A tryptophan on a target helix marks this site, amid a nonpolar patch that spans helices and strands and is bordered by charged side chains. The target is an antibiotic biosynthesis monooxygenase from Novosphingobium sp., possibly one domain of it, and the binder is a 94-residue helical miniprotein. Nothing here was made or assayed; all structures and binding effects are computed.

Target: MITYIAHMRVRRENSDAYKALIDEMAANVQAHEPGVVFYESFISDSDPEAWVVIEVYRDEAAFKAHWETDYIRPSVERTKPLIEEGSLEIRRYVSP

Starting binder: SEAEEELEEILEEYPEVKELAEDFAEEFAQNLIELLKDGDDSDYEENKKYYIEMIASYVKEYYKSKSGEELSKEQEEYLRIYIEEKMDEVIENN

Folding the sequences together gives this model.
């Protein structure tokens, strides 16, 4: 399995809008992508502007298929203005 | 430069890393093409910069996973240039 953890900062004024867009993506993933094992967002309860989106894929093919869906480009476009500039950090993990 | 040559060697040695960079660049170039078609190019450069940074973030982690090595800051800068180059090629040919 392959895990990506996307860290970003989202200002409180954008929090509801960002959550709505991530929930929309999670719903699309659940409906259309059996290769995605887990797709959810979380915030730090001590720093609520600190977000993570956790994405777990069965394999490389599932990861690539996710990024080829017709809803990924609109999602990236709509979430971009809600994320603090320069705050995006990606970490990749694989099963032992 | 040395870092540019080093990145070129990395992309030759790790064709899967090169492929990821090119596939993402081509995909998100479509968002920029759509902006130009709509005549609303006020956010073009800001969006392009964001796509480049996002793509570079995924690609460098993929490289680290495949190679066990991290890109230097200078190599990462050339990766961003490479991604932009590929995006520009797609935009020009459309």
């Amino acid at each position: 399995m392959i895990t990506y953890i996307a860290h970003m900062r989202v200002r409180r004024e954008n929090s509801d809008a960002y959550k709505a867009l991530i929930d929309e993506m999670a719903a699309n993933v659940q409906a259309h992508e059996p290769g995605v094992v887990f797709y959810e967002s979380f915030i730090s309860d001590s720093d609520p502007e600190a977000w993570v989106v956790i994405e777990v894929y069965r394999d490389e093919a599932a990861f690539k298929a996710h990024w080829e869906t017709d809803y990924i480009r609109p999602s990236v476009e709509r979430t971009k203005p809600l994320i603090e500039e320069g705050s995006l950090e990606i970490r990749r993990y694989v099963s032992p | 430069s040395e870092a540019e040559e080093e990145l070129e060697e990395i992309l030759e040695e790790y064709p899967e890393v090169k492929e990821l960079a090119e596939d993402f660049a081509e995909e998100f170039a479509q968002n920029l093409i759509e902006l130009l078609k709509d005549g609303d190019d006020s956010d073009y450069e800001e969006n392009k910069k964001y796509y480049i940074e996002m793509i570079a973030s995924y690609v460098k982690e993929y490289y680290k996973s495949k190679s066990g090595e991290e890109l230097s800051k200078e190599q990462e800068e050339y990766l961003r240039i490479y991604i932009e180059e590929k995006m520009d090629e797609v935009i020009e040919n459309n």

The binder's second and third helices face the target's Trp67 and its surroundings. Each mutant is built on, and compared with, the best design so far, called the reference. Swaps always name binder residues.

Tyr62Leu replaces a third-helix ring that lies against the target's Glu60 and Arg92. Computed binding goes up, and the mutant becomes the reference. The leucine only grazes Arg92, so added contact cannot explain the gain; a compact nonpolar side chain may simply fit this edge more easily.

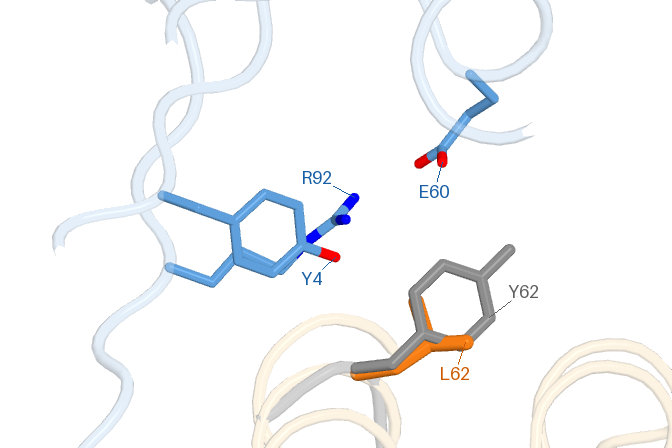
Tyr62Leu near target Tyr4, Glu60 and Arg92, with the old side chain gray, the new one orange and the target blue. Here and below, any dashes link polar atoms that lie close in one sampled model; a bond that most other predictions lack is treated as absent in the text.

Asn31His changes a second-helix amide that hydrogen-bonds to target Arg73, including its backbone. The mutant ranks worse and is dropped. Histidine touches Arg73 and Pro74 and bonds to Glu77 instead, which suggests that the short asparagine's bonds to Arg73 are worth more.

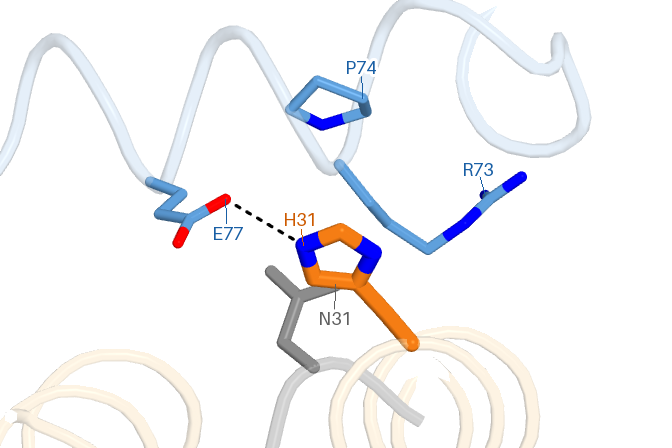
Asn31His with target Arg73, Pro74 and Glu77.

Tyr50Phe removes the hydroxyl from a third-helix ring resting on target Lys80. The swap is predicted to be beneficial and joins the reference. Phenylalanine keeps Lys80 and also reaches Ile83. Without a polar tip, the ring probably settles more readily among nonpolar atoms.

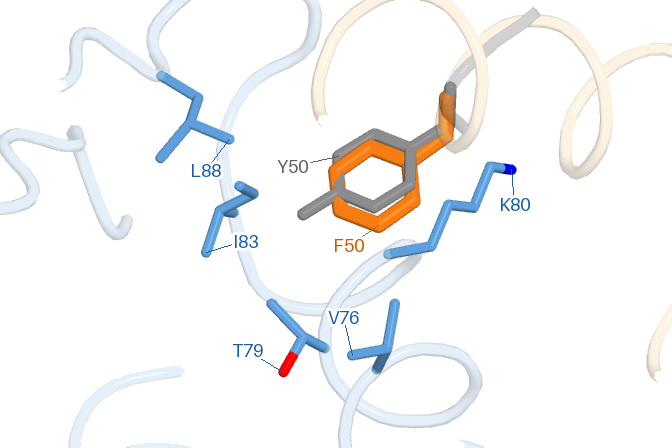
Tyr50Phe with target Val76, Thr79, Lys80 and Ile83.

Lys86Glu reverses a charge on the fourth helix, where the lysine has no lasting contact with the target. The predicted effect is neutral, so the reference stands. Glutamate finds no partner either, as expected this far from the interface.

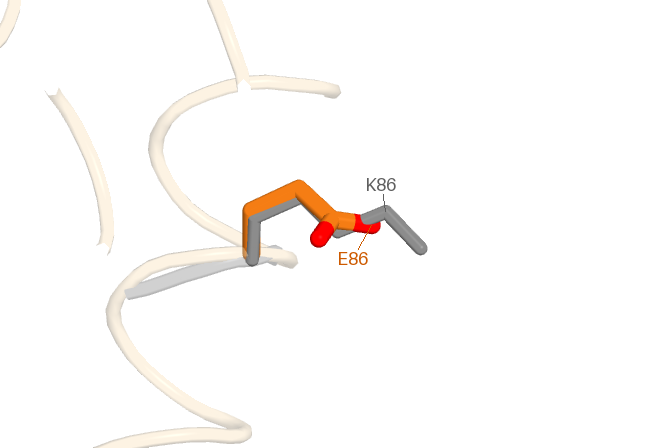
Lys86Glu, with no target residue near enough to draw.

Asp23Phe puts a ring in place of a second-helix acid that has no stable target partner. The modelled interaction gets much weaker, and the swap is discarded. The ring meets target Trp67 and Glu68, while binder Met54 loses Trp67. The newcomer may disturb the existing packing around the tryptophan.

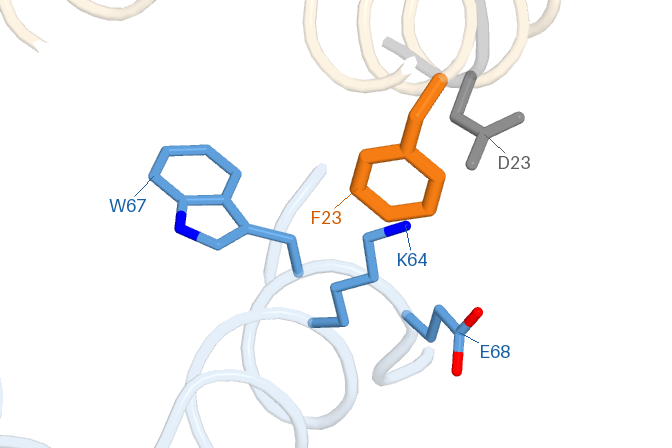
Asp23Phe with target Lys64, Trp67 and Glu68.

Phe50Trp/Lys66Gln enlarges the ring touching target Lys80 and Ile83 and removes a third-helix positive charge close to target Arg92. Computed binding goes down, and neither swap is kept. Trp50 touches Val76 and Lys80 but loses Ile83, binder Glu46 loses its salt bridge to Lys80, and Gln66 has no steady partner. The larger ring may fit poorly, though the two effects cannot be separated.

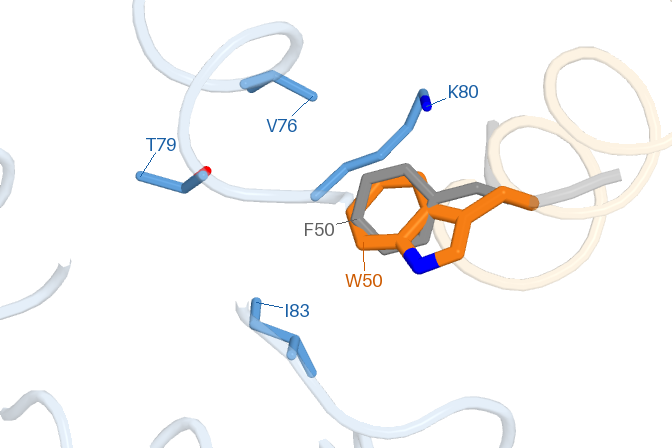
Phe50Trp with target Val76, Thr79, Lys80 and Ile83.

Glu27Leu/Asn31Gln alters two second-helix neighbors of target Arg73, one lying along it and the other hydrogen-bonded to it. This pair ranks far worse and is set aside. Both new residues still touch Arg73, but Gln31 bonds to Glu77 instead, as histidine did, and binder Glu34 loses its salt bridge to Arg73. A loosened polar network is the likely cause, and either swap could contribute.

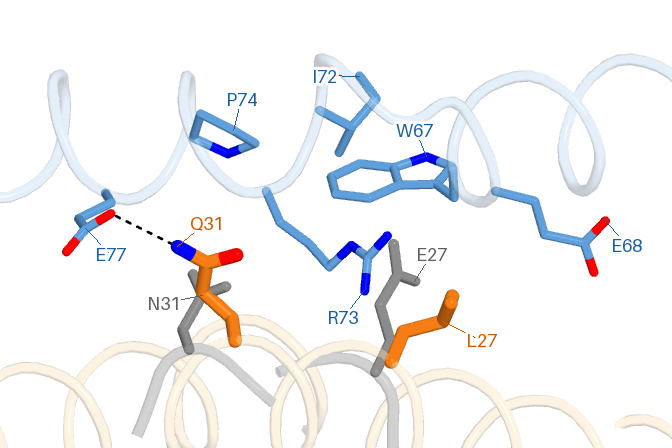
Glu27Leu/Asn31Gln with target Trp67, Glu68, Arg73 and Glu77.

Leu35Met/Asn47Tyr changes a second-helix residue that brushes target Glu77 and a third-helix residue that brushes Glu77 and Lys80. The modelled interaction gets stronger, and both swaps enter the reference. Met35 remains marginal, whereas Tyr47 lies against both target side chains. A broad ring suits their aliphatic stems, a plausible source of the gain, although neither swap is tried alone.

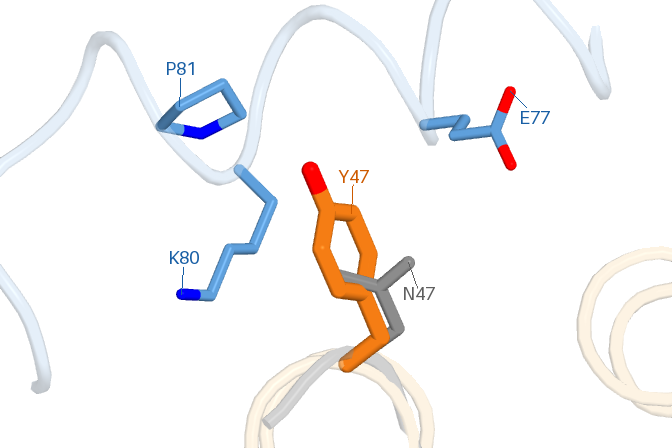
Asn47Tyr with target Glu77, Lys80 and Pro81.

Glu19Ala trims a second-helix acid that forms a salt bridge with target Lys64 in the starting design but only skims it in the reference. Computed binding holds about level, and the glutamate stays. Alanine makes no lasting contact, so this intermittent charge pair seems to contribute little.

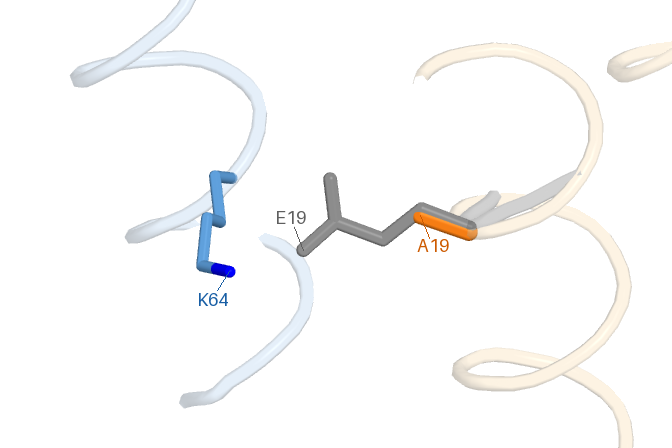
Glu19Ala with target Lys64.

Ser65Arg lengthens a third-helix residue that sits against target Arg92 and hydrogen-bonds to it. The swap is predicted to be strongly deleterious and is not adopted. The new arginine still touches Arg92, but the hydrogen bond is gone. That loss, along with two positive groups placed side by side, probably accounts for the drop.

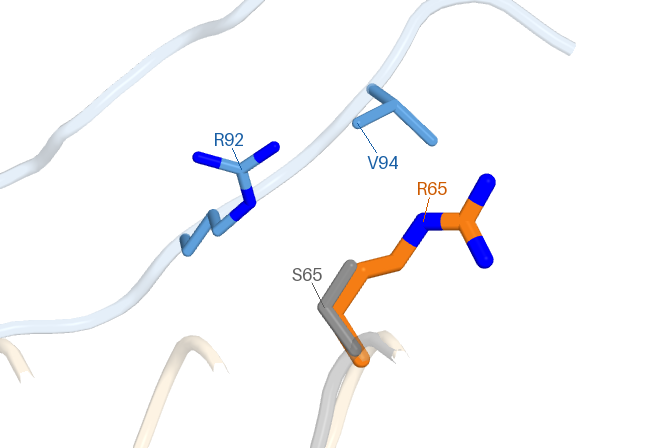
Ser65Arg with target Arg92 and Val94.

Ser57Tyr/Glu61Asp changes two third-helix residues facing target strands: both touch Ile90, and Glu61 also contacts Arg91 and bonds to the backbone of Arg92. The mutant ranks worse, leaving the reference unchanged. Tyr57 spreads over Leu88, Glu89 and Ile90, while Asp61 keeps the backbone bond but loses Ile90. Binder Phe50 also loses Val76, so the extra bulk or the shorter acid may shift the helix.

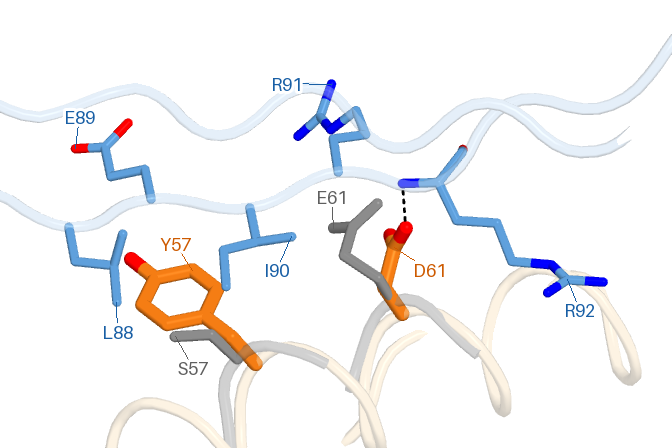
Ser57Tyr/Glu61Asp with target Leu88, Glu89, Ile90, Arg91 and Arg92.

Gln30Glu/Leu62Gln adds a charge to a second-helix residue touching target Arg73 and makes the leucine near Arg92 polar. Computed binding goes down sharply, and both swaps are dropped. Gln62 contacts Arg92 and Glu30 gains a salt bridge to Arg73, but that arginine loses its contact with binder Glu27, its backbone bond to Asn31 and its salt bridge to Glu34. The new acid may draw it away from those partners, though Gln62 could share the blame.

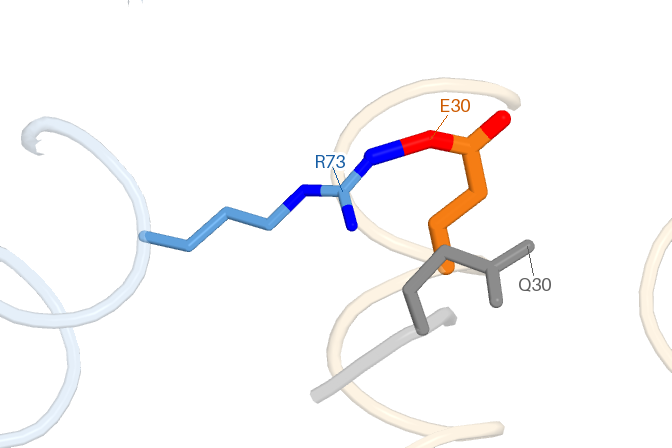
Gln30Glu with target Arg73.

Asp38Asn neutralizes a second-helix acid with no regular target contact. The mutant ranks about the same and is not retained. Asparagine also stays clear of the target, which probably explains the indifference.

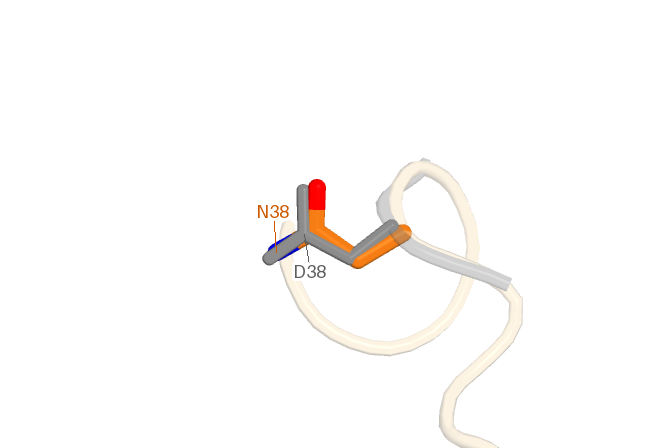
Asp38Asn, with no target residue close enough to show.

Lys49Asn replaces a third-helix lysine that forms a salt bridge with Glu85 in a target loop. The swap is predicted to be neutral, and the lysine is kept. Asparagine has no steady contact, so the bridge appears dispensable, perhaps because water competes well for charges at the rim.

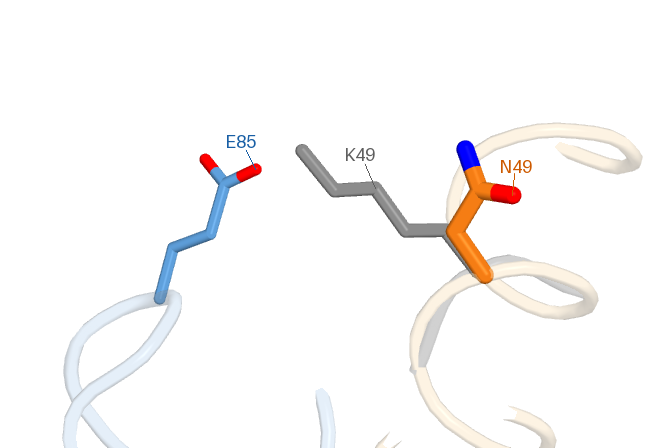
Lys49Asn with target Glu85.

Tyr47Gln/Met54Gly removes the ring over target Glu77 and Lys80 and a third-helix methionine that touches Trp67, Val76 and Leu88. The modelled interaction gets far weaker, so the reference holds. Gln47 keeps both of the ring's partners, but Gly54 has only a faint contact with Leu88. Glycine probably leaves a cavity and loosens the helix, although losing the tyrosine may cost something too.

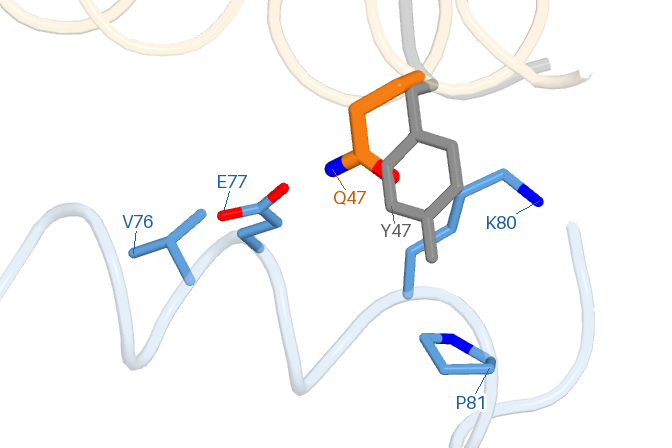
Tyr47Gln with target Val76, Glu77, Lys80 and Pro81.

Phe50Leu/Lys66Met replaces the ring now nestled among target Val76, Thr79, Lys80 and Ile83, along with the lysine near Arg92. The pair is predicted to be highly deleterious and is rejected. The binder can no longer be placed reliably on the target, so no new contacts can be read. Leucine may underfill the ring's niche, but a role for Met66 cannot be excluded.

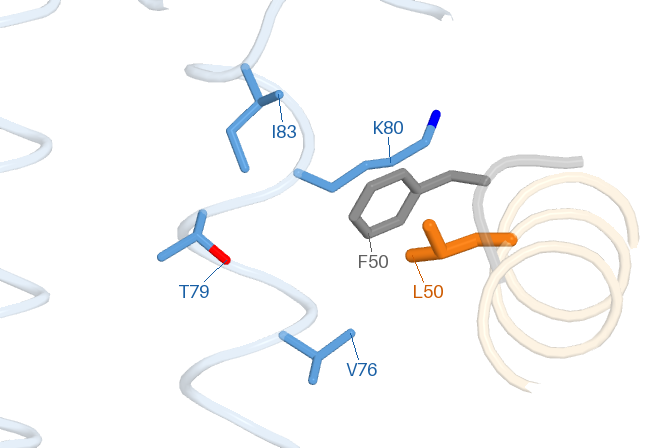
Phe50Leu with target Val76, Thr79, Lys80 and Ile83.

The best design overall carries Leu35Met/Asn47Tyr/Tyr50Phe/Tyr62Leu. It ranks far better than the start, and its interface is predicted with confidence.

Final binder: SEAEEELEEILEEYPEVKELAEDFAEEFAQNLIEMLKDGDDSDYEEYKKFYIEMIASYVKELYKSKSGEELSKEQEEYLRIYIEEKMDEVIENN

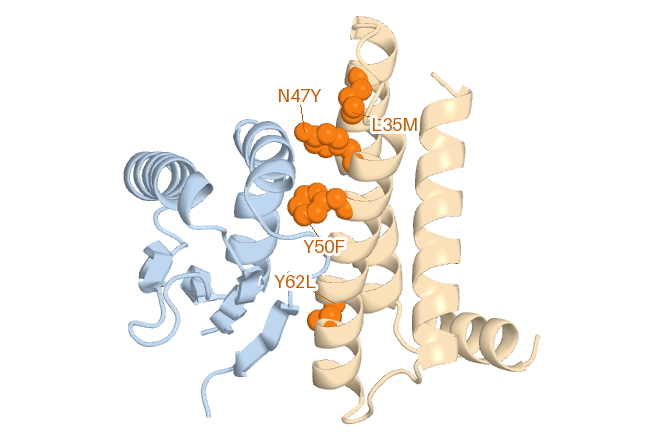
The final complex, with the target pale blue, the binder pale orange and the side chains that differ from the start as orange spheres.

The predictions favor a well-filled nonpolar center. Binder Phe24, Phe28, Tyr51, Met54 and Tyr58 together cover target Phe63, Trp67, Val76, Leu88 and Ile90, though of these only Met54 is varied, and only in a pair. Beside target Lys80, the preferred side chains are phenylalanine at binder position 50 and, with less direct evidence, tyrosine at 47.

The target's arginines appear to need precisely placed polar partners. For Arg73, the models favor the short Asn31, supported by Glu27, Gln30 and Glu34. For Arg92, they favor Glu61 reaching the backbone and a small hydrogen-bonding residue at 65, with leucine nearby at 62. Charges at binder positions 19, 38, 49 and 86 matter little in the predictions. The changes to avoid are a ring at 23, a larger side chain at 31 and arginine at 65, and probably also emptying position 54, resizing the ring at 50 or adding another acid beside Arg73.